The target was an ACT domain-containing protein from an unclassified Gemmatimonadota bacterium.

Target sequence, possibly a single domain of the protein: MKQARTVTVRLEEELLTLGRACGVLRRHNLPIRDFAVVSNGHPGTWKLSCVIEAEDAALKGLVLQINNVIGVRETTVTPSFLSEVS

Starting nanobody, numbered sequentially along the chain: EVQLVESGGGLVQPGGSLRLSCTASGMTFPIRSMGWYRQAPGNQRELAATITSNGRTYYADSVKGRFTISRDKNTVYLQMNSLKPEDTAVYYCHLSAYEDYYTLREYWGQGTQVTVSS

This is the structural model for those sequences.
């Protein structure tokens, strides 16, 4: 069953690292909403966040590949709020 | 809970060597990477070296050729050769691990002082 989840990635403040993370997102080609990259409160890192609606297996595959990117320091997956489409 | 214990810091003359070690305890989940960050007074904490669970290494440009990172299970080592005064910093052990399914979390040690001066 597809569910909307918020994927949050804390990564080194380097464009190469961000580019590699975005490359993983592009290759997996999952529907993405609310994509943002901010540098709030954590010197030397960026926080990349997005909402992804996918089957558990597809999301787990994506997250595994993100976690293989050198410079990714933390990744969390949390439930998004209500999904209007089910 | 995950605990990181560093050792091996100290005072050394320029050109000297030190070997840092850090052991993780309380690990109940797979390690993704272990490594070392450093922070000199008044500066931002910066990555010095990291090694992934599959053995891939990364070094900051400022330490390439002088530092060698290695790992044996839950212990990471940093061999620091040809030390310079600018290597003076607190060195923090860093661990990244899969805490819950594919949640990647980071953990830090308390730091060990490395001082390079004559």
């Amino acid at each position: 069953m597809k569910q909307a989840r918020t994927v949050t990635v804390r990564l080194e403040e380097e464009l190469l690292t961000l580019g590699r993370a975005c490359g993983v997102l592009r290759r997996h080609n999952l529907p993405i909403r609310d994509f943002a990259v901010v540098s709030n409160g954590h010197p030397g890192t960026w926080k990349l966040s997005c909402v992804i609606e996918a089957e558990d297996a597809a999301l787990k595959g994506l997250v595994l590949q993100i976690n293989n990117v050198i410079g990714v320091r933390e990744t969390t997956v949390t439930p998004s709020f209500l999904s209007e489409v089910s | 809970e995950v605990q990181l214990v560093e050792s091996g810091g100290g005072l050394v003359q320029p050109g000297g060597s030190l070997r840092l070690s850090c052991t993780a305890s309380g690990m109940t989940f797979p390690i993704r990477s272990m490594g070392w960050y450093r922070q000199a007074p008044g500066n931002q904490r910066e990555l010095a070296a990291t090694i992934t669970s599959n053995g891939r290494t990364y070094y900051a440009d400022s330490v390439k050729g002088r530092f060698t990172i290695s790992r044996d299970k839950n212990t990471v080592y940093l061999q620091m050769n040809s030390l310079k005064p600018e290597d003076t910093a607190v060195y923090y052990c860093h661990l990244s691990a899969y805490e819950d399914y594919y949640t990647l979390r980071e953990y830090w040690g308390q730091g060990t002082q490395v001082t390079v001066s004559s």

Every structure here was computed, and every verdict on binding comes from a score for the predicted interface, with nothing measured in the lab.

The first variant, R105T in the binder's CDR3, was a poorer predicted binder than the starting design. It traded a long, positive side chain for a short, neutral one. Neither sequence could be placed on the target with confidence, so there were no contacts to explain the drop. The starting design remained the current lead.

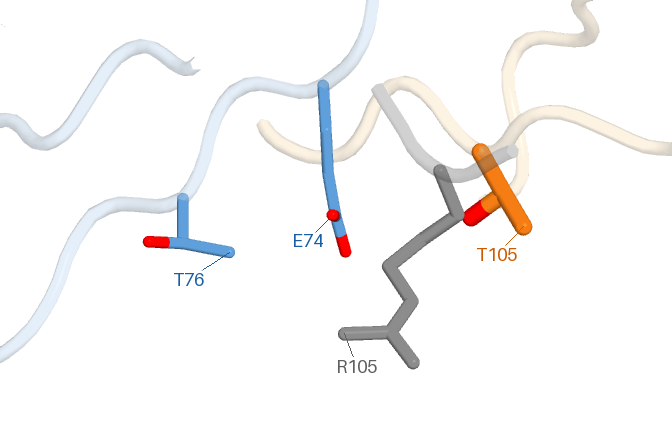
R105T near target E74 and T76, with the old side chain in gray, the new one in orange and the target's residues in blue. Here and below, any dashes link polar atoms that lie close in one sampled model; a bond that most other predictions lack is treated as absent in the text.

R105N was also expected to hurt. Asparagine offered a small, polar amide in place of the charge, but the binding position stayed uncertain and the cause of the loss was unclear. The edit was dropped.

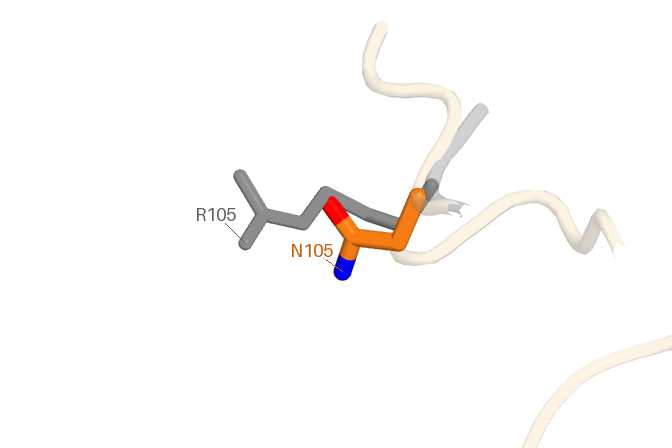
R105N, with the old binder laid onto the new pose and no target residue close enough to draw.

Y101E, also in CDR3, was expected to be a much stronger binder. The nanobody now settled into a well-defined position, with its new glutamate lying against K60 on a target helix and forming a salt bridge to it. Tyrosine had no negative charge to offer that lysine, so the pairing plausibly helped anchor the loop. This variant became the current lead.

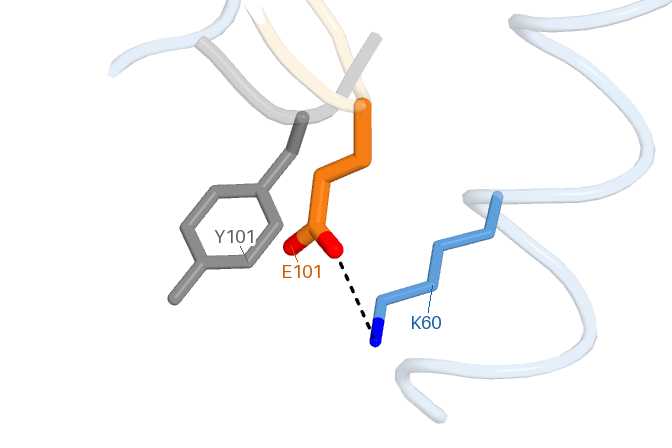
Y101E beside target K60.

With E101 in place, R105K was inferior by the score and was set aside. The binder's arginine had only grazed target R73, and the lysine grazed R73 and E74. Such faint contacts did not explain the decline, but keeping the positive charge was evidently not enough.

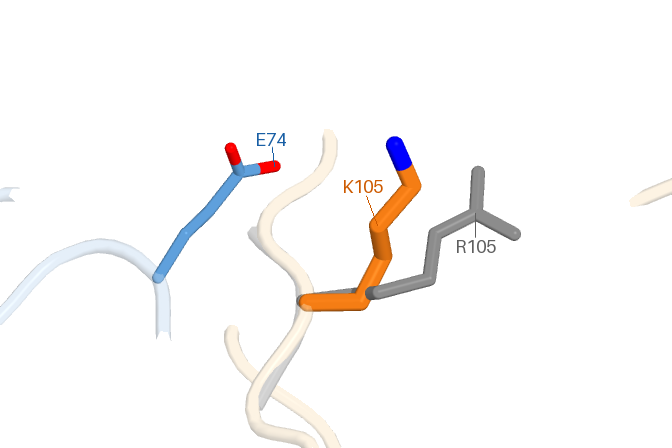
R105K beside target E74.

L104Y made a far poorer predicted binder. In the current lead, this CDR3 leucine rested against target N67, V72 and E74, while its backbone hydrogen-bonded to the backbone of T75 on a target strand. With tyrosine, the model no longer found a reliable pose. A rigid ring with a polar tip may have fitted badly where the two backbones needed to meet. L104 stayed.

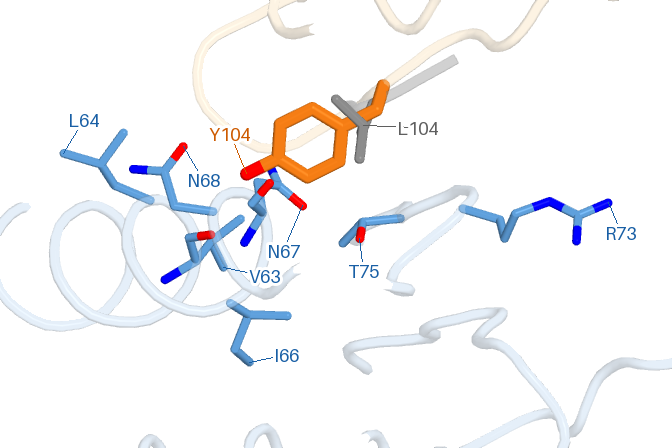
L104Y laid onto the earlier design's pose, among target residues including N67, R73 and T75.

In CDR2, T52F left the score about where it was. Threonine had just brushed I70, an isoleucine on a target loop, and phenylalanine made fuller hydrophobic contact with it. The binder's T50, however, lost its own packing against I70. One contact may simply have replaced another, and the current lead did not change.

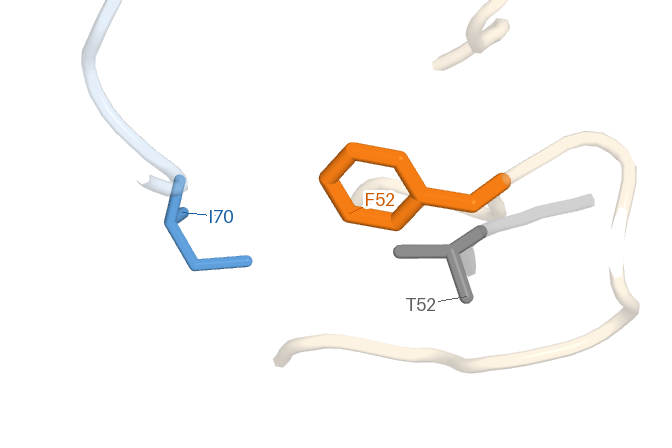
T52F beside target I70.

Y98F in CDR3 made no real difference to predicted binding. Removing the hydroxyl cost a hydrogen bond to target N68, and the remaining ring leaned on N67. The hydrogen bond appeared to be dispensable, or else the new packing made up for it. The current lead kept its tyrosine.

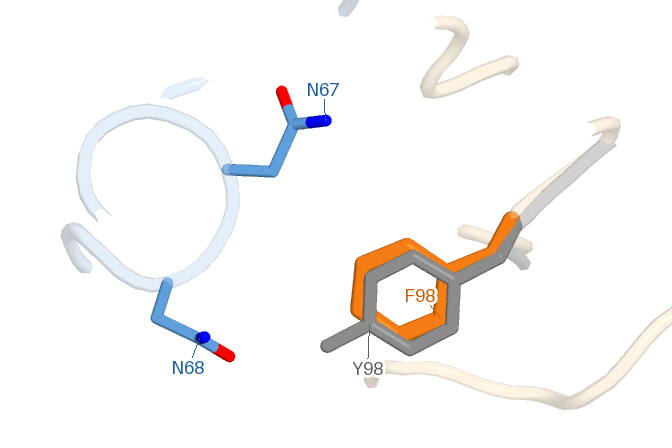
Y98F near target N67 and N68.

E101R+T103D was expected to hurt badly. The binder's E101 had been paired with target K60, its T103 had lightly touched target T75, and after both edits the pose became uncertain. Putting a positive arginine where it would face a lysine was an obvious suspect. The new aspartate could also have contributed, and this variant could not separate the two. Neither edit was kept.

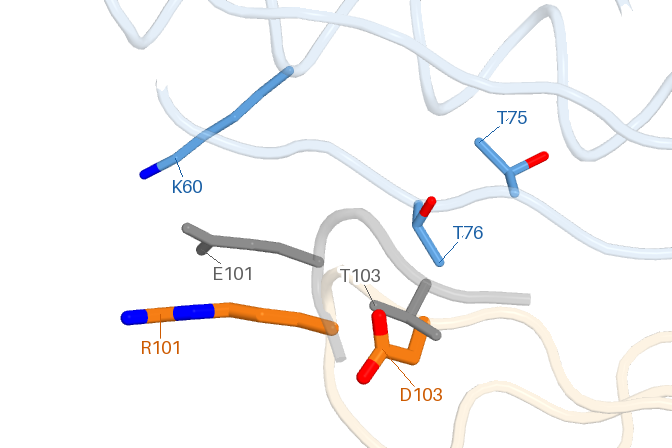
E101R+T103D laid onto the earlier design's pose, with target K60, T75 and T76.

For Y98N, the prediction was essentially unchanged. The binder gave up both the ring and the hydrogen bond to target N68, leaving only a glancing contact with N67. Since phenylalanine had been tolerated too, position 98 seemed to contribute little in this design. Y98 was retained.

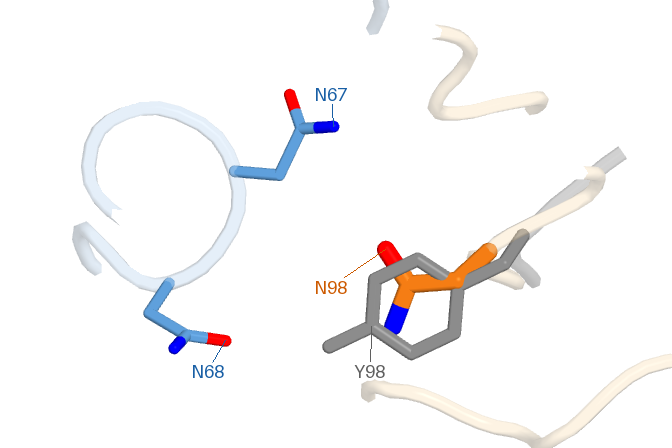
Y98N near target N67 and N68.

T52I+R105K was expected to be a weaker binder than the current lead and was discarded. Isoleucine, although more hydrophobic than threonine, still only skimmed target I70. Lysine again made faint contact with target R73 and E74. R105K had already lowered the score on its own, so it could account for this result without any harm from T52I.

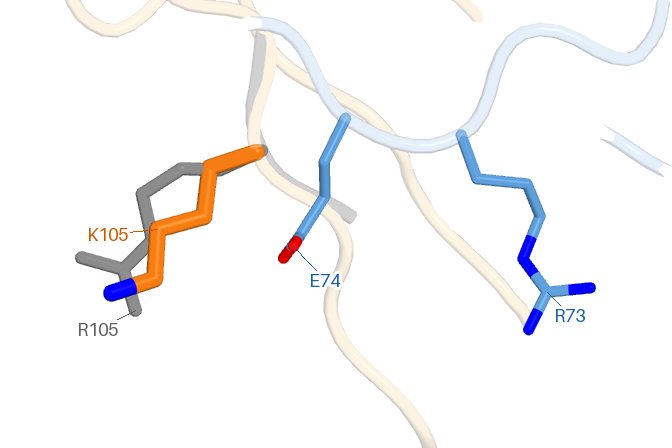
The R105K edit of this variant, beside target R73 and E74.

E106L in CDR3 was markedly inferior by the score. The glutamate had lain against target R73 and E74 and formed a salt bridge with R73, and with leucine there was no dependable pose. Leucine removed a possible repulsion from the negative E74, but it also put a greasy side chain on a charged stretch of strand. The attraction to R73 probably mattered more than the repulsion, and E106 stayed.

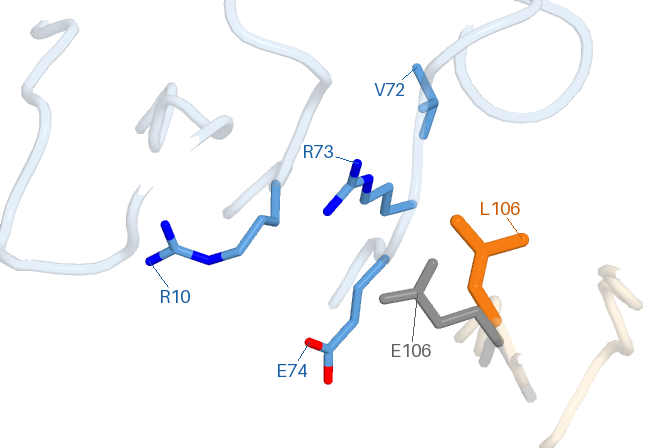
E106L among target R10, V72, R73 and E74.

E101I gave a poorer predicted binder. Isoleucine still lay against target K60, and the pose held, but the salt bridge was gone. This suggested that glutamate offered two things: a fit against the lysine, which isoleucine could partly imitate, and an opposite charge, which it could not. The current lead kept E101.

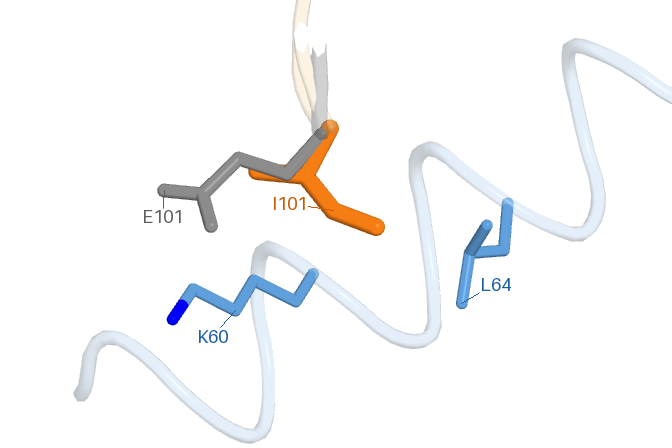
E101I near target K60 and L64.

With T103L, the binder was expected to be much weaker. The CDR3 threonine had made only marginal contact with target T75, yet replacing it left the nanobody without a clear placement. That contact alone did not explain so large a loss. Threonine favors extended backbones, so it may have helped shape the loop beside L104, which would also fit the result of the variant containing T103D. The edit was not carried forward.

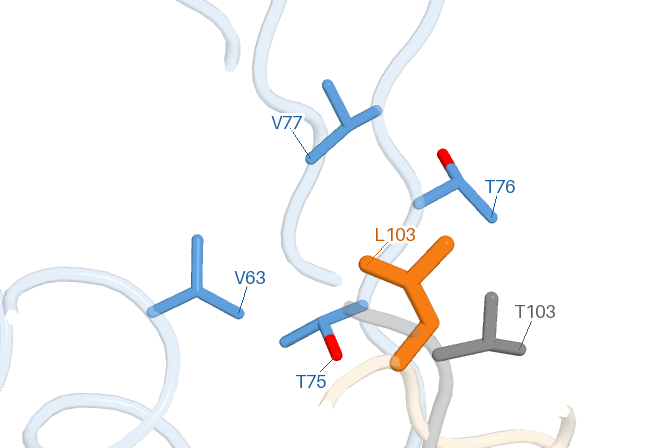
T103L among target V63, T75, T76 and V77.

R32Y in CDR1 was expected to do considerable harm. The arginine had donated hydrogen bonds to the backbone of target N67 and V72, where a helix gives way to a loop. Exposed backbone carbonyls make good partners for arginine's broad, positive tip. Tyrosine probably could not reproduce that arrangement, and its ring may have crowded the site. The pose was no longer trustworthy, and R32 stayed.

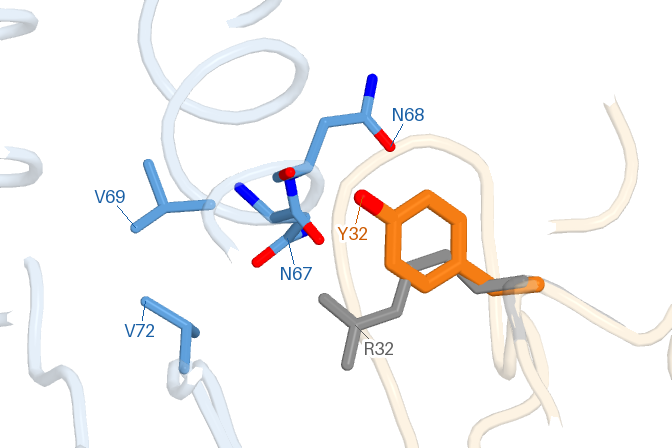
R32Y laid onto the earlier design's pose, with target N67, N68, V69 and V72.

S96R, near the start of CDR3, was a better predicted binder. Serine had made no consistent contact, whereas arginine reached the backbone of target N67 and V72, hydrogen-bonded to both and lay against R73. The binder's R32, which had previously held those backbone groups, now bonded to target N68. Its E106 also gained a backbone hydrogen bond with target E74. The longer side chain seemed to take over an existing anchor while freeing R32 for another job. This variant, carrying Y101E+S96R, became the current lead.

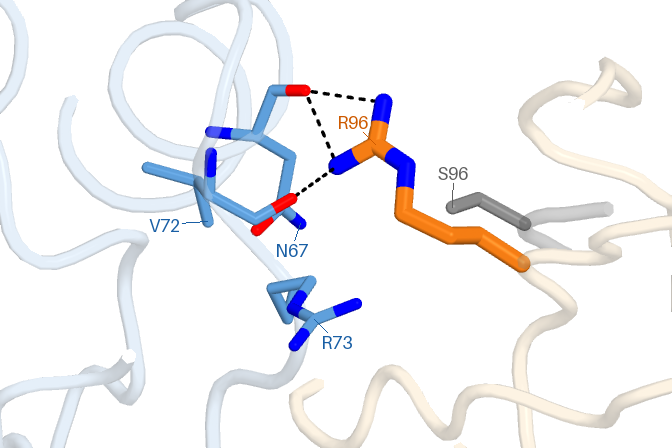
S96R beside target N67, V72 and R73.

On that background, R32N was expected neither to help nor to hurt. The hydrogen bond to target N68 disappeared, leaving light contact with N67 and N68. The contrast with R32Y could reflect the new context, since the binder's R96 now served the target backbone, or simply asparagine's smaller size. The current lead kept R32.

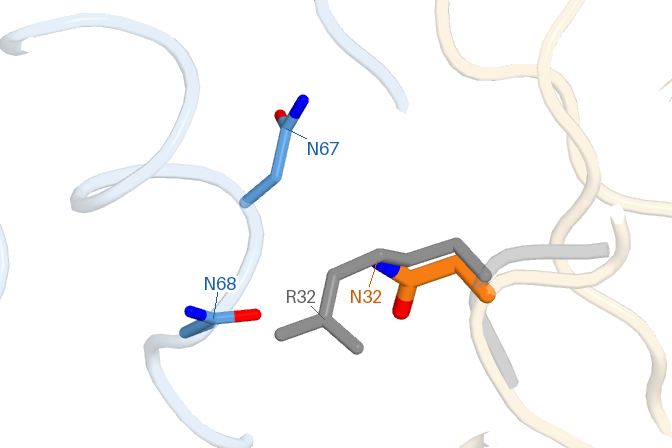
R32N near target N67 and N68.

Y98H+R105F was a much poorer predicted binder. The binder's Y98 had brushed target L64 and N67, and histidine brushed only N67. At position 105, phenylalanine pressed against target E74, where arginine had made slight contacts with R73, E74 and T76. The binder's Y102 even gained a backbone hydrogen bond with target T75, so the contacts gave no clear account of the loss. Earlier edits cast more suspicion on position 105 than on 98, though neither of these substitutions was tested alone. Both were dropped.

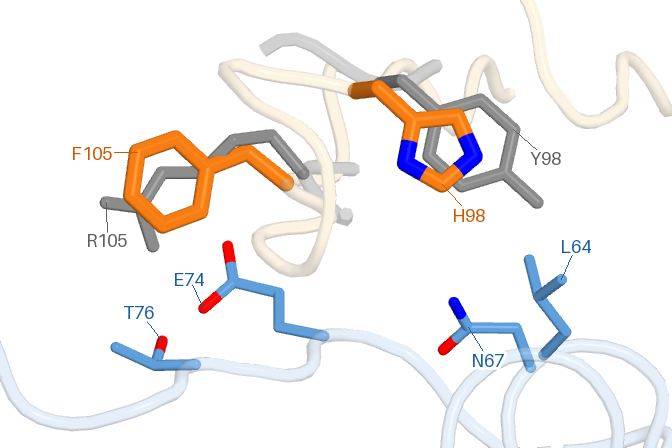
Y98H+R105F with target L64, N67, E74 and T76.

L104H was far inferior by the score. Leucine had continued to rest on target N67 and to pair its backbone with T75, and with histidine the pose again became unreliable. Histidine is smaller than tyrosine, so bulk alone was an unlikely explanation for both results. The site seemed to prefer a nonpolar, aliphatic side chain to a polar ring, and L104 was kept.

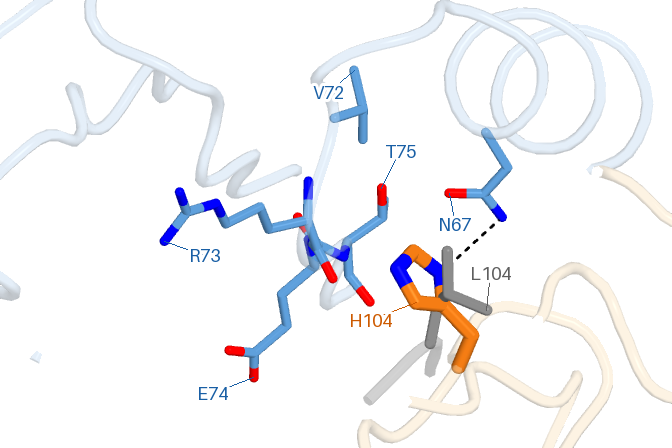
L104H among target N67, V72, R73, E74 and T75.

T52F+Y102F was expected to help. Position 52 went from having no stable contact to packing against target N68 and I70. At position 102, phenylalanine kept tyrosine's contacts with target L59, K60 and V77 and added one with D56. A ring without a hydroxyl may have sat more comfortably on that partly hydrophobic patch. The binder's E101 also came close to target D56, a potentially unfavorable meeting of negative charges. T52F alone had been neutral in an earlier design and Y102F was never tried alone, so the gain could not be assigned to either. Both were carried forward.

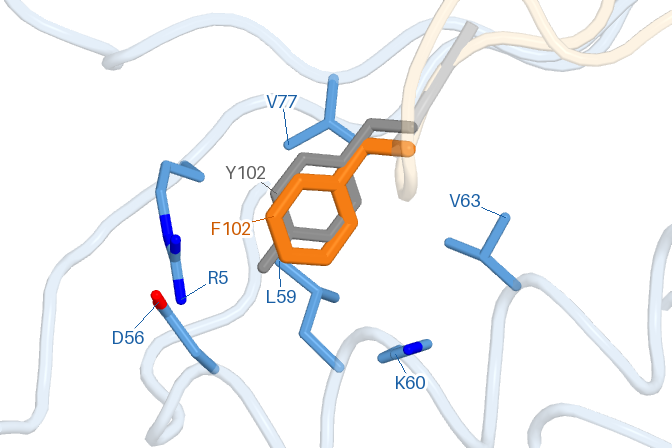
The Y102F edit of this variant, among target residues including D56, L59, K60 and V77.

That variant was the best overall. It combined T52F+S96R+Y101E+Y102F, had a confidently modelled interface and was a far better predicted binder than the starting nanobody.

Final sequence: EVQLVESGGGLVQPGGSLRLSCTASGMTFPIRSMGWYRQAPGNQRELAATIFSNGRTYYADSVKGRFTISRDKNTVYLQMNSLKPEDTAVYYCHLRAYEDEFTLREYWGQGTQVTVSS

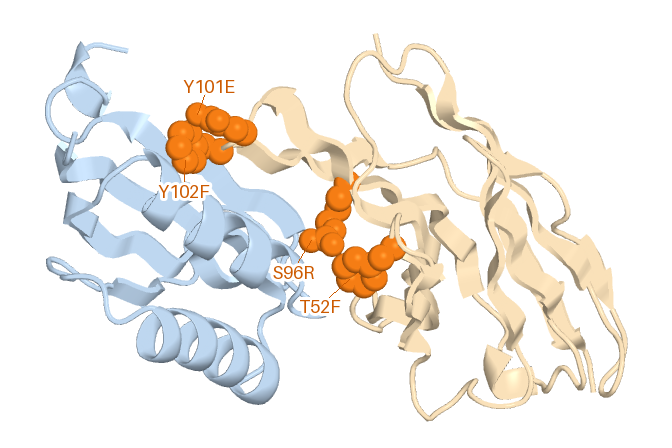
The final complex, with the target in pale blue, the binder in pale orange and the side chains that differ from the start as orange spheres.

For this target, the predictions favored an interface carried mainly by CDR3, with charged side chains facing opposite charges. Glutamate was the best residue tried at binder position 101, beside target K60, although the final model showed packing there without the earlier salt bridge. Glutamate was also preferred at 106, where it ended up forming salt bridges with target R10 and R73. Between them, the predictions favored threonine at 103 and leucine at 104, where the binder's backbone paired with that of target T75.

The backbone of target N67 and V72 was best served by an arginine, first from binder position 32 and later from 96. Phenylalanines at 52 and 102 were favored as a pair, one covering target I70 and the other L59 and V77. In the final model, the binder's R56 and Y58 also lay against I70, its Y37 hydrogen-bonded to target E12 and its W108 rested on target R73, but none of these was tested by an edit.

Binder position 98 tolerated phenylalanine or asparagine, and position 32 accepted asparagine once R96 was present. The predictions argued against polar rings at 104, removing the negative charge at 101 or 106, and tyrosine at 32 while that position held the target's backbone. They also argued against replacing T103 or R105: both made only light contact with the target, yet every variant that changed either was expected to be a weaker binder.